Minibinder variants against a Pseudonocardiaceae calcium binding protein

The target is a calcium binding protein from Pseudonocardiaceae, or possibly one domain of it. Its site is largely helical, with aliphatic and aromatic side chains alongside acidic and basic ones.

Target sequence: MTTAISADRLRQRFAKWDVDGSGTLERSDFEREAERVAGKFGAQPQSREAVALRDAFRNLFDFHAREAGVPPNGSVTEEQFIRINEKLMFSEGEASFNRVLRPVMQAIVGLCDRNDDGMINREEFIAYLQGVGVDQSAAQEAFRQIDTDNSGELTVDELLAAVRNFHYGKLDVPLLG

Starting binder, 63 residues: MSAFDRILQELRERRAEARRTGDGRAWFRVFIDDLIVIIEFIRLRRRGGAPEVDEAFRRYREQ

Predicted complex (target, then binder):
Amino acid sequence: MTTAISADRLRQRFAKWDVDGSGTLERSDFEREAERVAGKFGAQPQSREAVALRDAFRNLFDFHAREAGVPPNGSVTEEQFIRINEKLMFSEGEASFNRVLRPVMQAIVGLCDRNDDGMINREEFIAYLQGVGVDQSAAQEAFRQIDTDNSGELTVDELLAAVRNFHYGKLDVPLLG
Amino acid sequence: MSAFDRILQELRERRAEARRTGDGRAWFRVFIDDLIVIIEFIRLRRRGGAPEVDEAFRRYREQ
């Protein structure tokens, strides 16, 4: 099973997590990540786009806190964070992953002022894959597998699934090395 | 050096760190950065920034 093999490989990588004596994660850590992302786009901290991104990352932490059994003002250990994300990315399926990550994706789209239709066409996605080093035939096949309605365009959910599948091992990505 | 080139170089650094440490937090950040790069790449190409984007990707692949 591709899923079981990939998860085992990532577990081996995640087993090194505790070497540095890493501490805990709080809501503020996720808020700082939102600030980092918004900063890449020059967004003012009080802008609608920056606020939406911060709220999305807060909700993402709240998801992790719930899965860890701690309150929203509590701390999630890095070991819990690894287990929760491993499960989300590799065990719970596409629908659960998309539900958790869609608000983050939508907030990032808002920062890019990409409000036309939110869709990515075949040529654009193939160009992206070739940009990161995927040959054309593999990129065309990847798009075909992801574009489930054969529209020639990707929805937000299909894009999230595509990025998940890259990390999950459909392509030779660094995670699975 | 363009803003997109900076984003790609940051992604490279974060991927290298994640691979080196095996840190699940680092890998999650790489996932977020992958989303950012895809969206920004498409935005820039649609706005006529293809030459700068193509050159940044060429440098990224050659590393």

All structures and binding outcomes here are computational estimates, and none has been measured. Each mutant is made from and compared with the parent, meaning the best design so far. Mutations always refer to the binder.

1. It would seem that p.Ile36Asn leaves predicted affinity for the target lower. A hydrophobic side chain in helix 2 becomes a polar amide, but neither design is placed reliably on the target, so contacts cannot explain the loss. Ile36 stays.

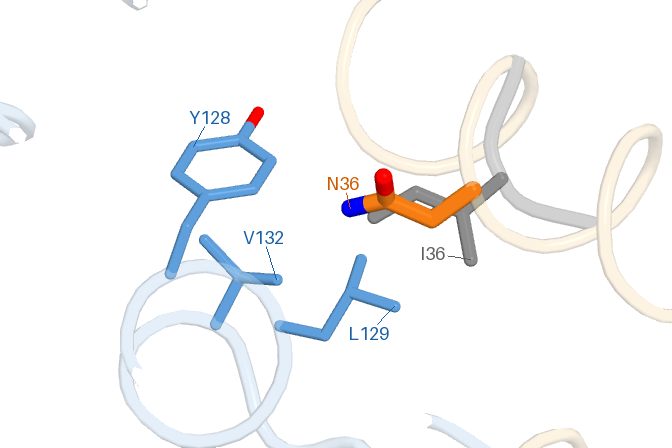
The p.Ile36Asn site near target Tyr128, Leu129 and Val132, with the parent overlaid on the new pose, the old side chain gray, the new one orange and target residues blue. Each close-up shows one of several predicted models, with close polar atoms joined by dashes; only those that persist from model to model count as bonds in the text.

2. Put simply, p.Arg46His is predicted to make this binder stick less tightly. Histidine shortens this helix 2 side chain and largely removes its positive charge. With both poses uncertain, no particular contact can be blamed. Arg46 stays.

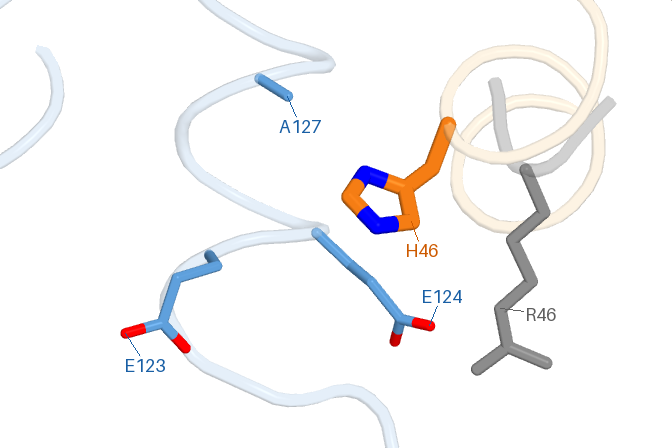
The p.Arg46His site near target Glu123, Glu124 and Ala127, with the parent overlaid on the new pose.

3. Swap in p.Phe31Leu and the binder is expected to bind much like the parent. This helix 2 position loses its ring but remains hydrophobic, and there is still no trustworthy pose to interpret. The mutation is not kept.

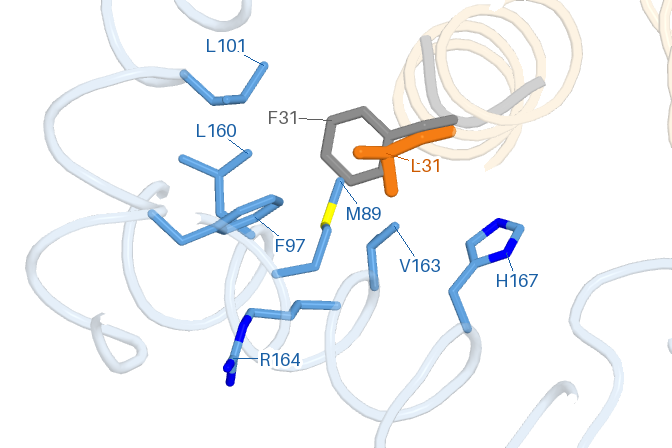
The p.Phe31Leu site among target Phe97, Leu101, Val163 and His167.

4. It would seem that p.Asp34Thr leaves predicted affinity far higher. The binder now takes a well-defined pose, in which Thr34 on helix 2 rests against target Val163 and Leu176 and hydrogen-bonds to target His167. Burying a charged aspartate here is probably costly, whereas threonine offers a methyl group for packing and a hydroxyl for the histidine. This mutant becomes the parent.

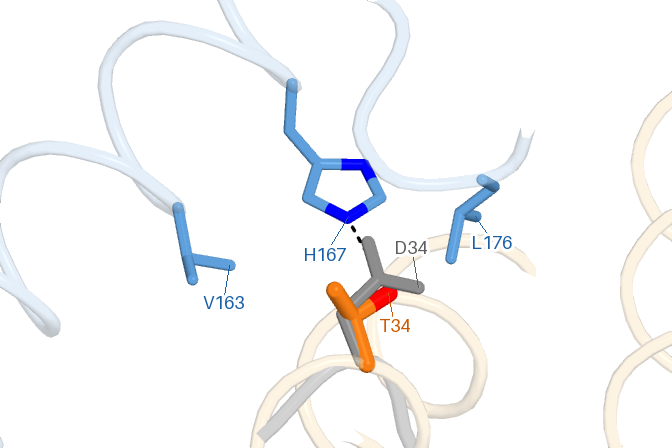
The p.Asp34Thr site with target Val163, His167 and Leu176.

5. Put simply, p.Ile7His makes the modelled binder stick more tightly. On helix 1, isoleucine lies against target Lys40 and Phe41, while histidine stays against Lys40 and hydrogen-bonds to its backbone. That bond may help anchor the helix, although packing also changes elsewhere: binder Phe28 gains target Phe57, for instance, and binder Val37 loses target Tyr128. The mutation is carried forward.

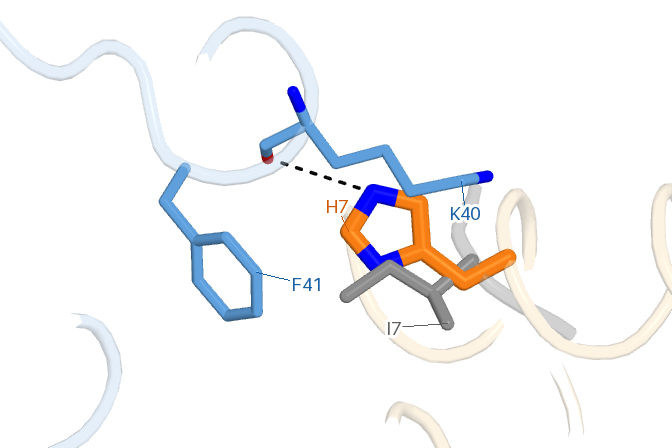
The p.Ile7His site with target Lys40 and Phe41.

6. Swap in p.Phe57Gln and the prediction is a far weaker binder. The phenylalanine on helix 3 sits against target Tyr128, Gly131 and Val132. Glutamine hydrogen-bonds to the Tyr128 backbone but keeps only the Gly131 packing, and binder His7 loses its bond to target Lys40. A polar contact appears to be a poor trade for covering this hydrophobic patch. The parent stands.

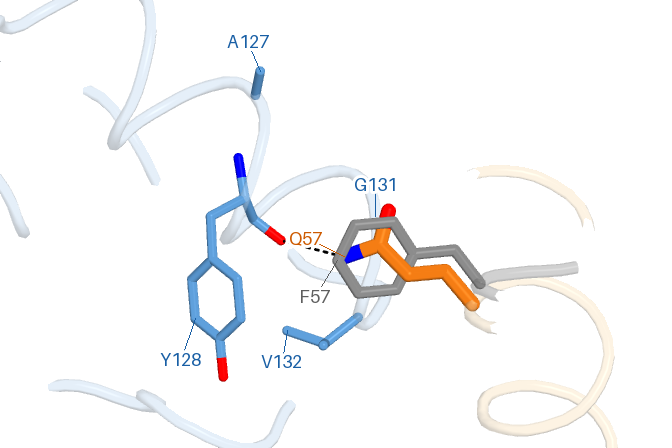
The p.Phe57Gln site with target Ala127, Tyr128, Gly131 and Val132.

7. It would seem that p.Gly22Gln leaves computed affinity about where it was. This loop glycine only grazes target Arg13, Phe14 and Lys16, and glutamine likewise just brushes Arg13 and Lys16, probably too lightly to matter. Gly22 stays.

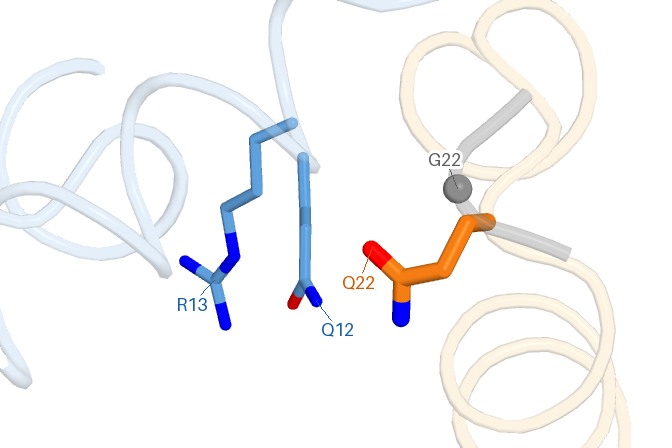
The p.Gly22Gln site near target Gln12 and Arg13.

8. Put simply, p.Arg43Ala is predicted to tighten binding. The helix 2 arginine contacts target Cys112 and Asp113 and hydrogen-bonds to the Cys112 backbone. Alanine still touches Cys112, and binder Arg47 now supplies a bond to that backbone. A small side chain may let the helix settle more comfortably here. This mutant becomes the parent.

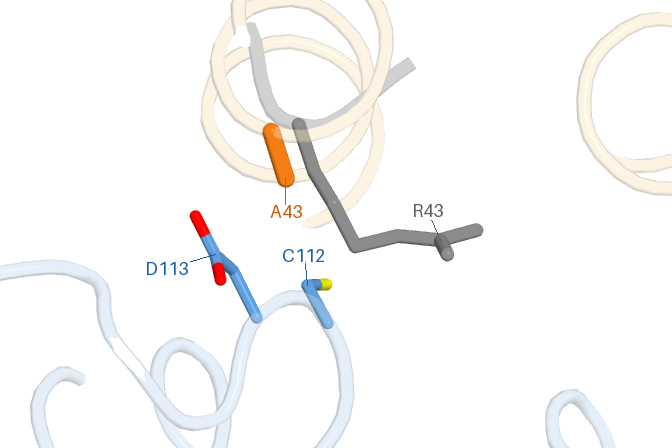
The p.Arg43Ala site with target Cys112 and Asp113.

9. Swap in p.Ala43Gln and the modelled binder ends up weaker. Glutamine reaches past target Cys112 into the adjoining loop, hydrogen-bonding to Asp116 and the backbone of Asp113, but binder Arg47 loses its bond to Cys112. The new bonds apparently do not repay the cost of fitting a longer side chain. Ala43 stays.

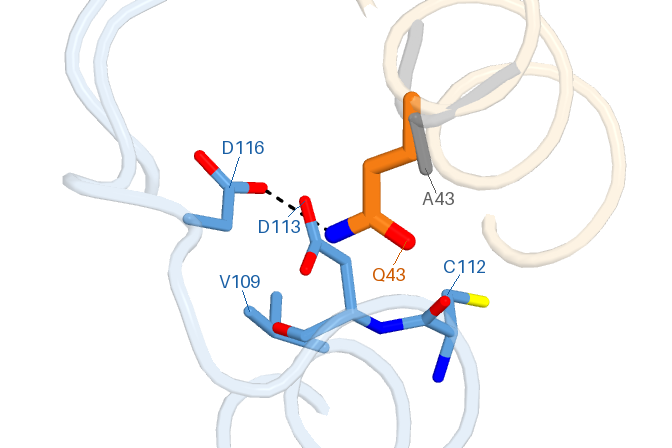
The p.Ala43Gln site with target Val109, Cys112, Asp113 and Asp116.

10. It would seem that p.Trp27Asp lowers predicted affinity. The helix 2 tryptophan only skims target Arg13, Trp17 and His167, whereas aspartate hydrogen-bonds to His167. However, the binder shifts, and target Lys40 loses both its contacts with binder His7 and its salt bridge to binder Glu10. That rearrangement may outweigh the local gain. Trp27 stays.

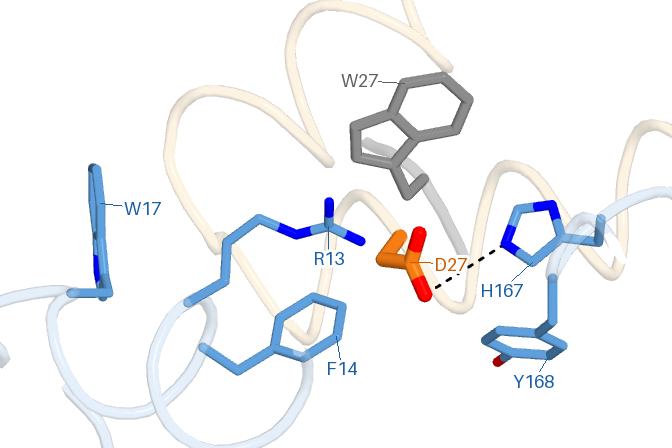
The p.Trp27Asp site near target Arg13, Trp17 and His167.

11. Put simply, p.Phe57Leu is expected to loosen the binder's hold. Leucine meets target Tyr128, Gly131 and Val132 just as phenylalanine does, but nearby binder Tyr60 loses its packing against target Val132 and Leu176. The larger ring may help position this stretch of helix 3. The parent is retained.

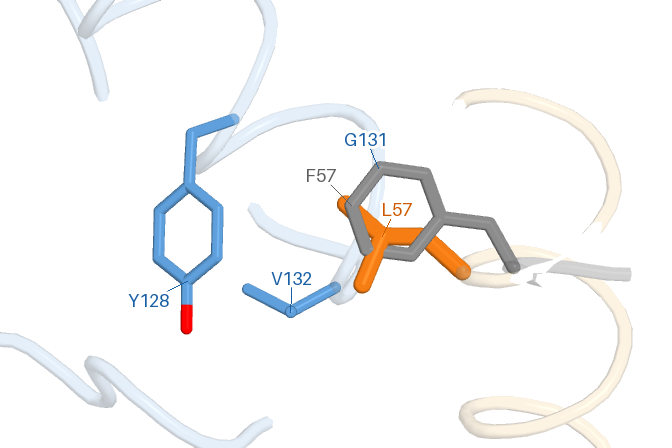
The p.Phe57Leu site with target Tyr128, Gly131 and Val132.

12. Swap in p.Ile36Val and predicted binding ends up much like the parent's. Isoleucine touches target Val37, Lys40, Phe41 and Ile108, while the shorter valine keeps Phe41 and Ile108. This remaining hydrophobic contact seems sufficient. The mutation is not carried forward.

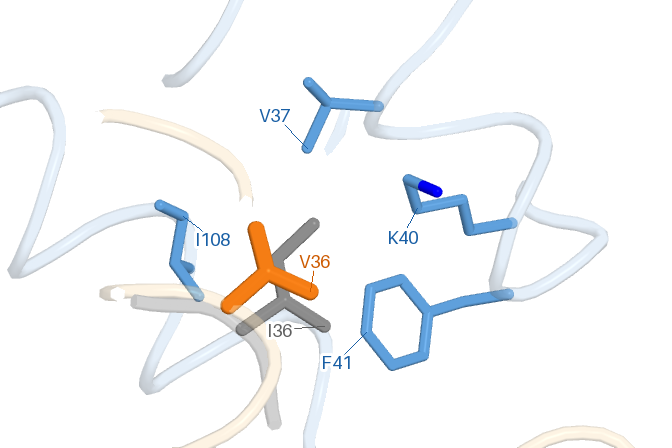
The p.Ile36Val site with target Val37, Lys40, Phe41 and Ile108.

13. It would seem that p.Phe31Ser leaves computed affinity far lower. In the parent, the ring nestles among target Phe97, Leu101, Val163, Arg164 and His167. Serine reaches only Phe97, the pose moves, and binder His7 and Glu10 lose their hold on target Lys40. A small polar residue probably leaves this largely hydrophobic pocket underfilled. Phe31 stays.

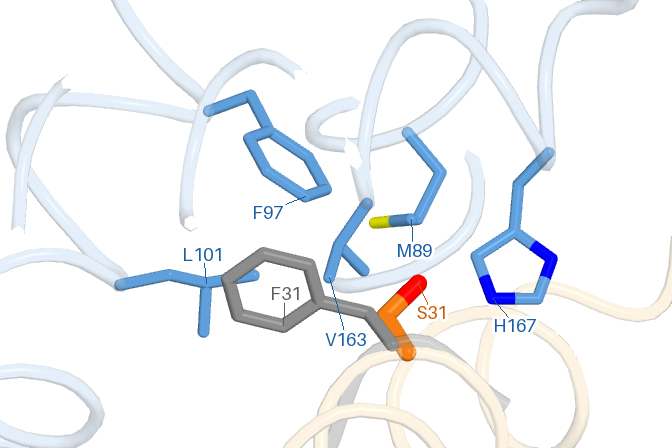
The p.Phe31Ser site among target Phe97, Leu101, Val163 and His167, with the parent overlaid on the new pose.

14. Put simply, p.Arg15Tyr has the modelled binder sticking about as before. Arginine on helix 1 leans on target Leu176, and tyrosine keeps that contact and adds target Phe166. The contacts do not explain why the extra packing brings no clear benefit. Arg15 stays.

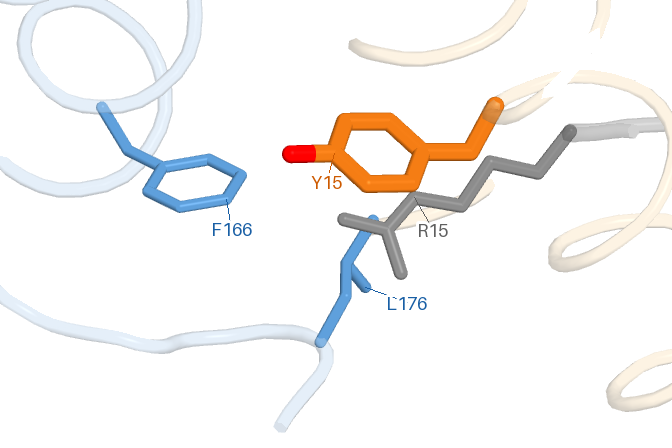
The p.Arg15Tyr site with target Phe166 and Leu176.

15. Swap in p.Asp23Ala and the binder is predicted to roughly match the parent. The loop aspartate has no consistent partner on the target, and alanine makes only glancing contact with target Trp17, Asp20 and Glu78. The position appears peripheral, and Asp23 stays.

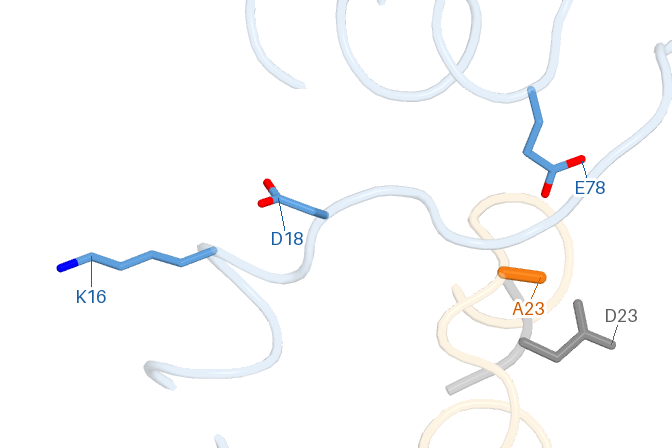
The p.Asp23Ala site near target Lys16, Asp18 and Glu78.

16. It would seem that p.Ala43Ile leaves expected affinity lower. Isoleucine adds target Val109, Asp113 and Asp116 to alanine's contact with Cys112, but binder Ile39 loses its own packing on Cys112. Since arginine and glutamine also trail alanine, size looks like the common problem. Ala43 stays.

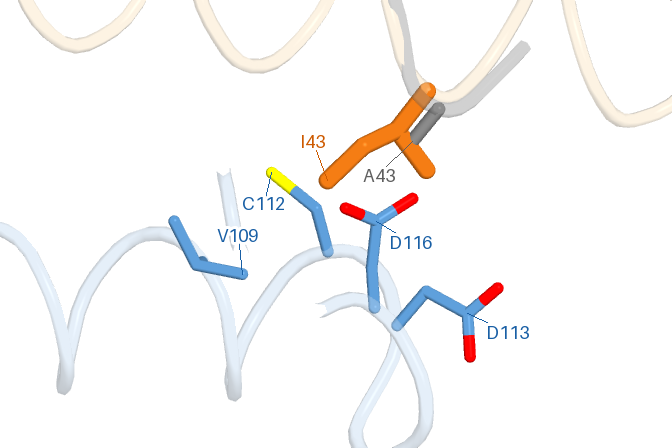
The p.Ala43Ile site with target Val109, Cys112, Asp113 and Asp116.

17. Put simply, p.Phe31Asp is predicted to make the binder stick far less tightly. Of the target residues around the ring, aspartate retains only Val163. The binder again shifts, breaking the links from its His7 and Glu10 to target Lys40. Lost packing and a charge in nonpolar surroundings probably both contribute. The parent stands.

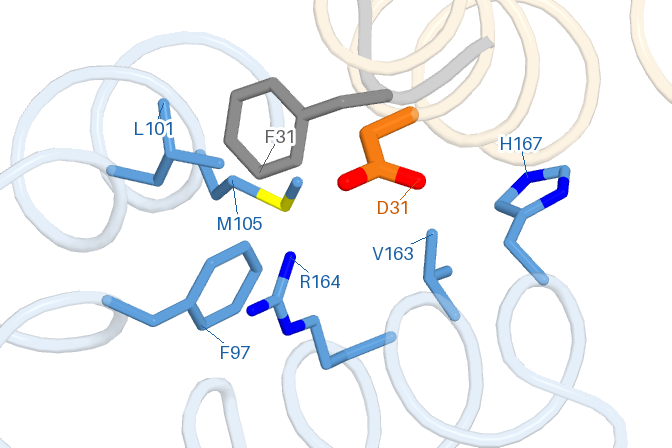
The p.Phe31Asp site among target Phe97, Leu101, Val163 and His167, with the parent overlaid on the new pose.

The best design overall is mutant 8, which carries p.Ile7His + p.Asp34Thr + p.Arg43Ala. Its predicted binding is far better than that of the start, and its interface is modelled with confidence.

Final sequence: MSAFDRHLQELRERRAEARRTGDGRAWFRVFIDTLIVIIEFIALRRRGGAPEVDEAFRRYREQ

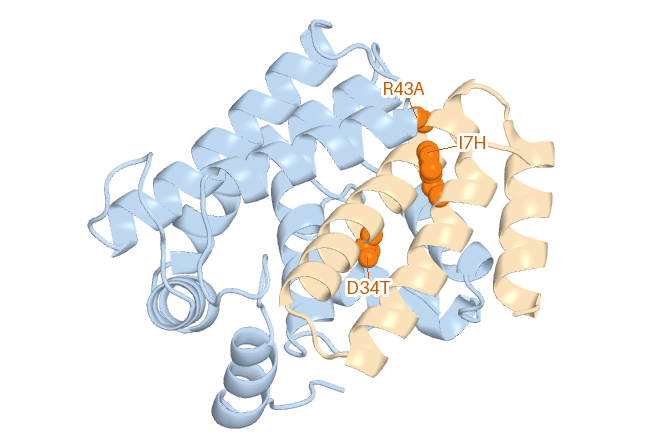
The whole final complex, with the target pale blue, the binder pale orange and side chains that differ from the start as orange spheres.

Against this target, the predictions favor a hydrophobic face on binder helix 2, supported by helices 1 and 3. Binder position 31 wants a large nonpolar side chain for the pocket around target Phe97, Leu101 and Val163. Phenylalanine serves, and leucine is comparable, though tried only in the starting design. Position 34 favors threonine far above aspartate, pairing compact packing with a bond to target His167. Position 36 accepts isoleucine or valine, and position 43 does best with a small alanine against target Cys112. On the flanking helices, binder position 57 prefers phenylalanine over the patch from target Tyr128 to Val132, and position 7 favors a histidine that reaches the backbone of target Lys40.

The predictions disfavor the polar replacements tried at binder positions 31, 36 and 57, aspartate at 27 or 34, and bulk at 43. They also prefer arginine to histidine at 46, where the final design forms salt bridges to target Asp116 and Glu124. The changes tried at binder positions 15, 22 and 23 make little difference. Extra local contacts are no guarantee of tighter predicted binding, especially when existing ones are lost elsewhere.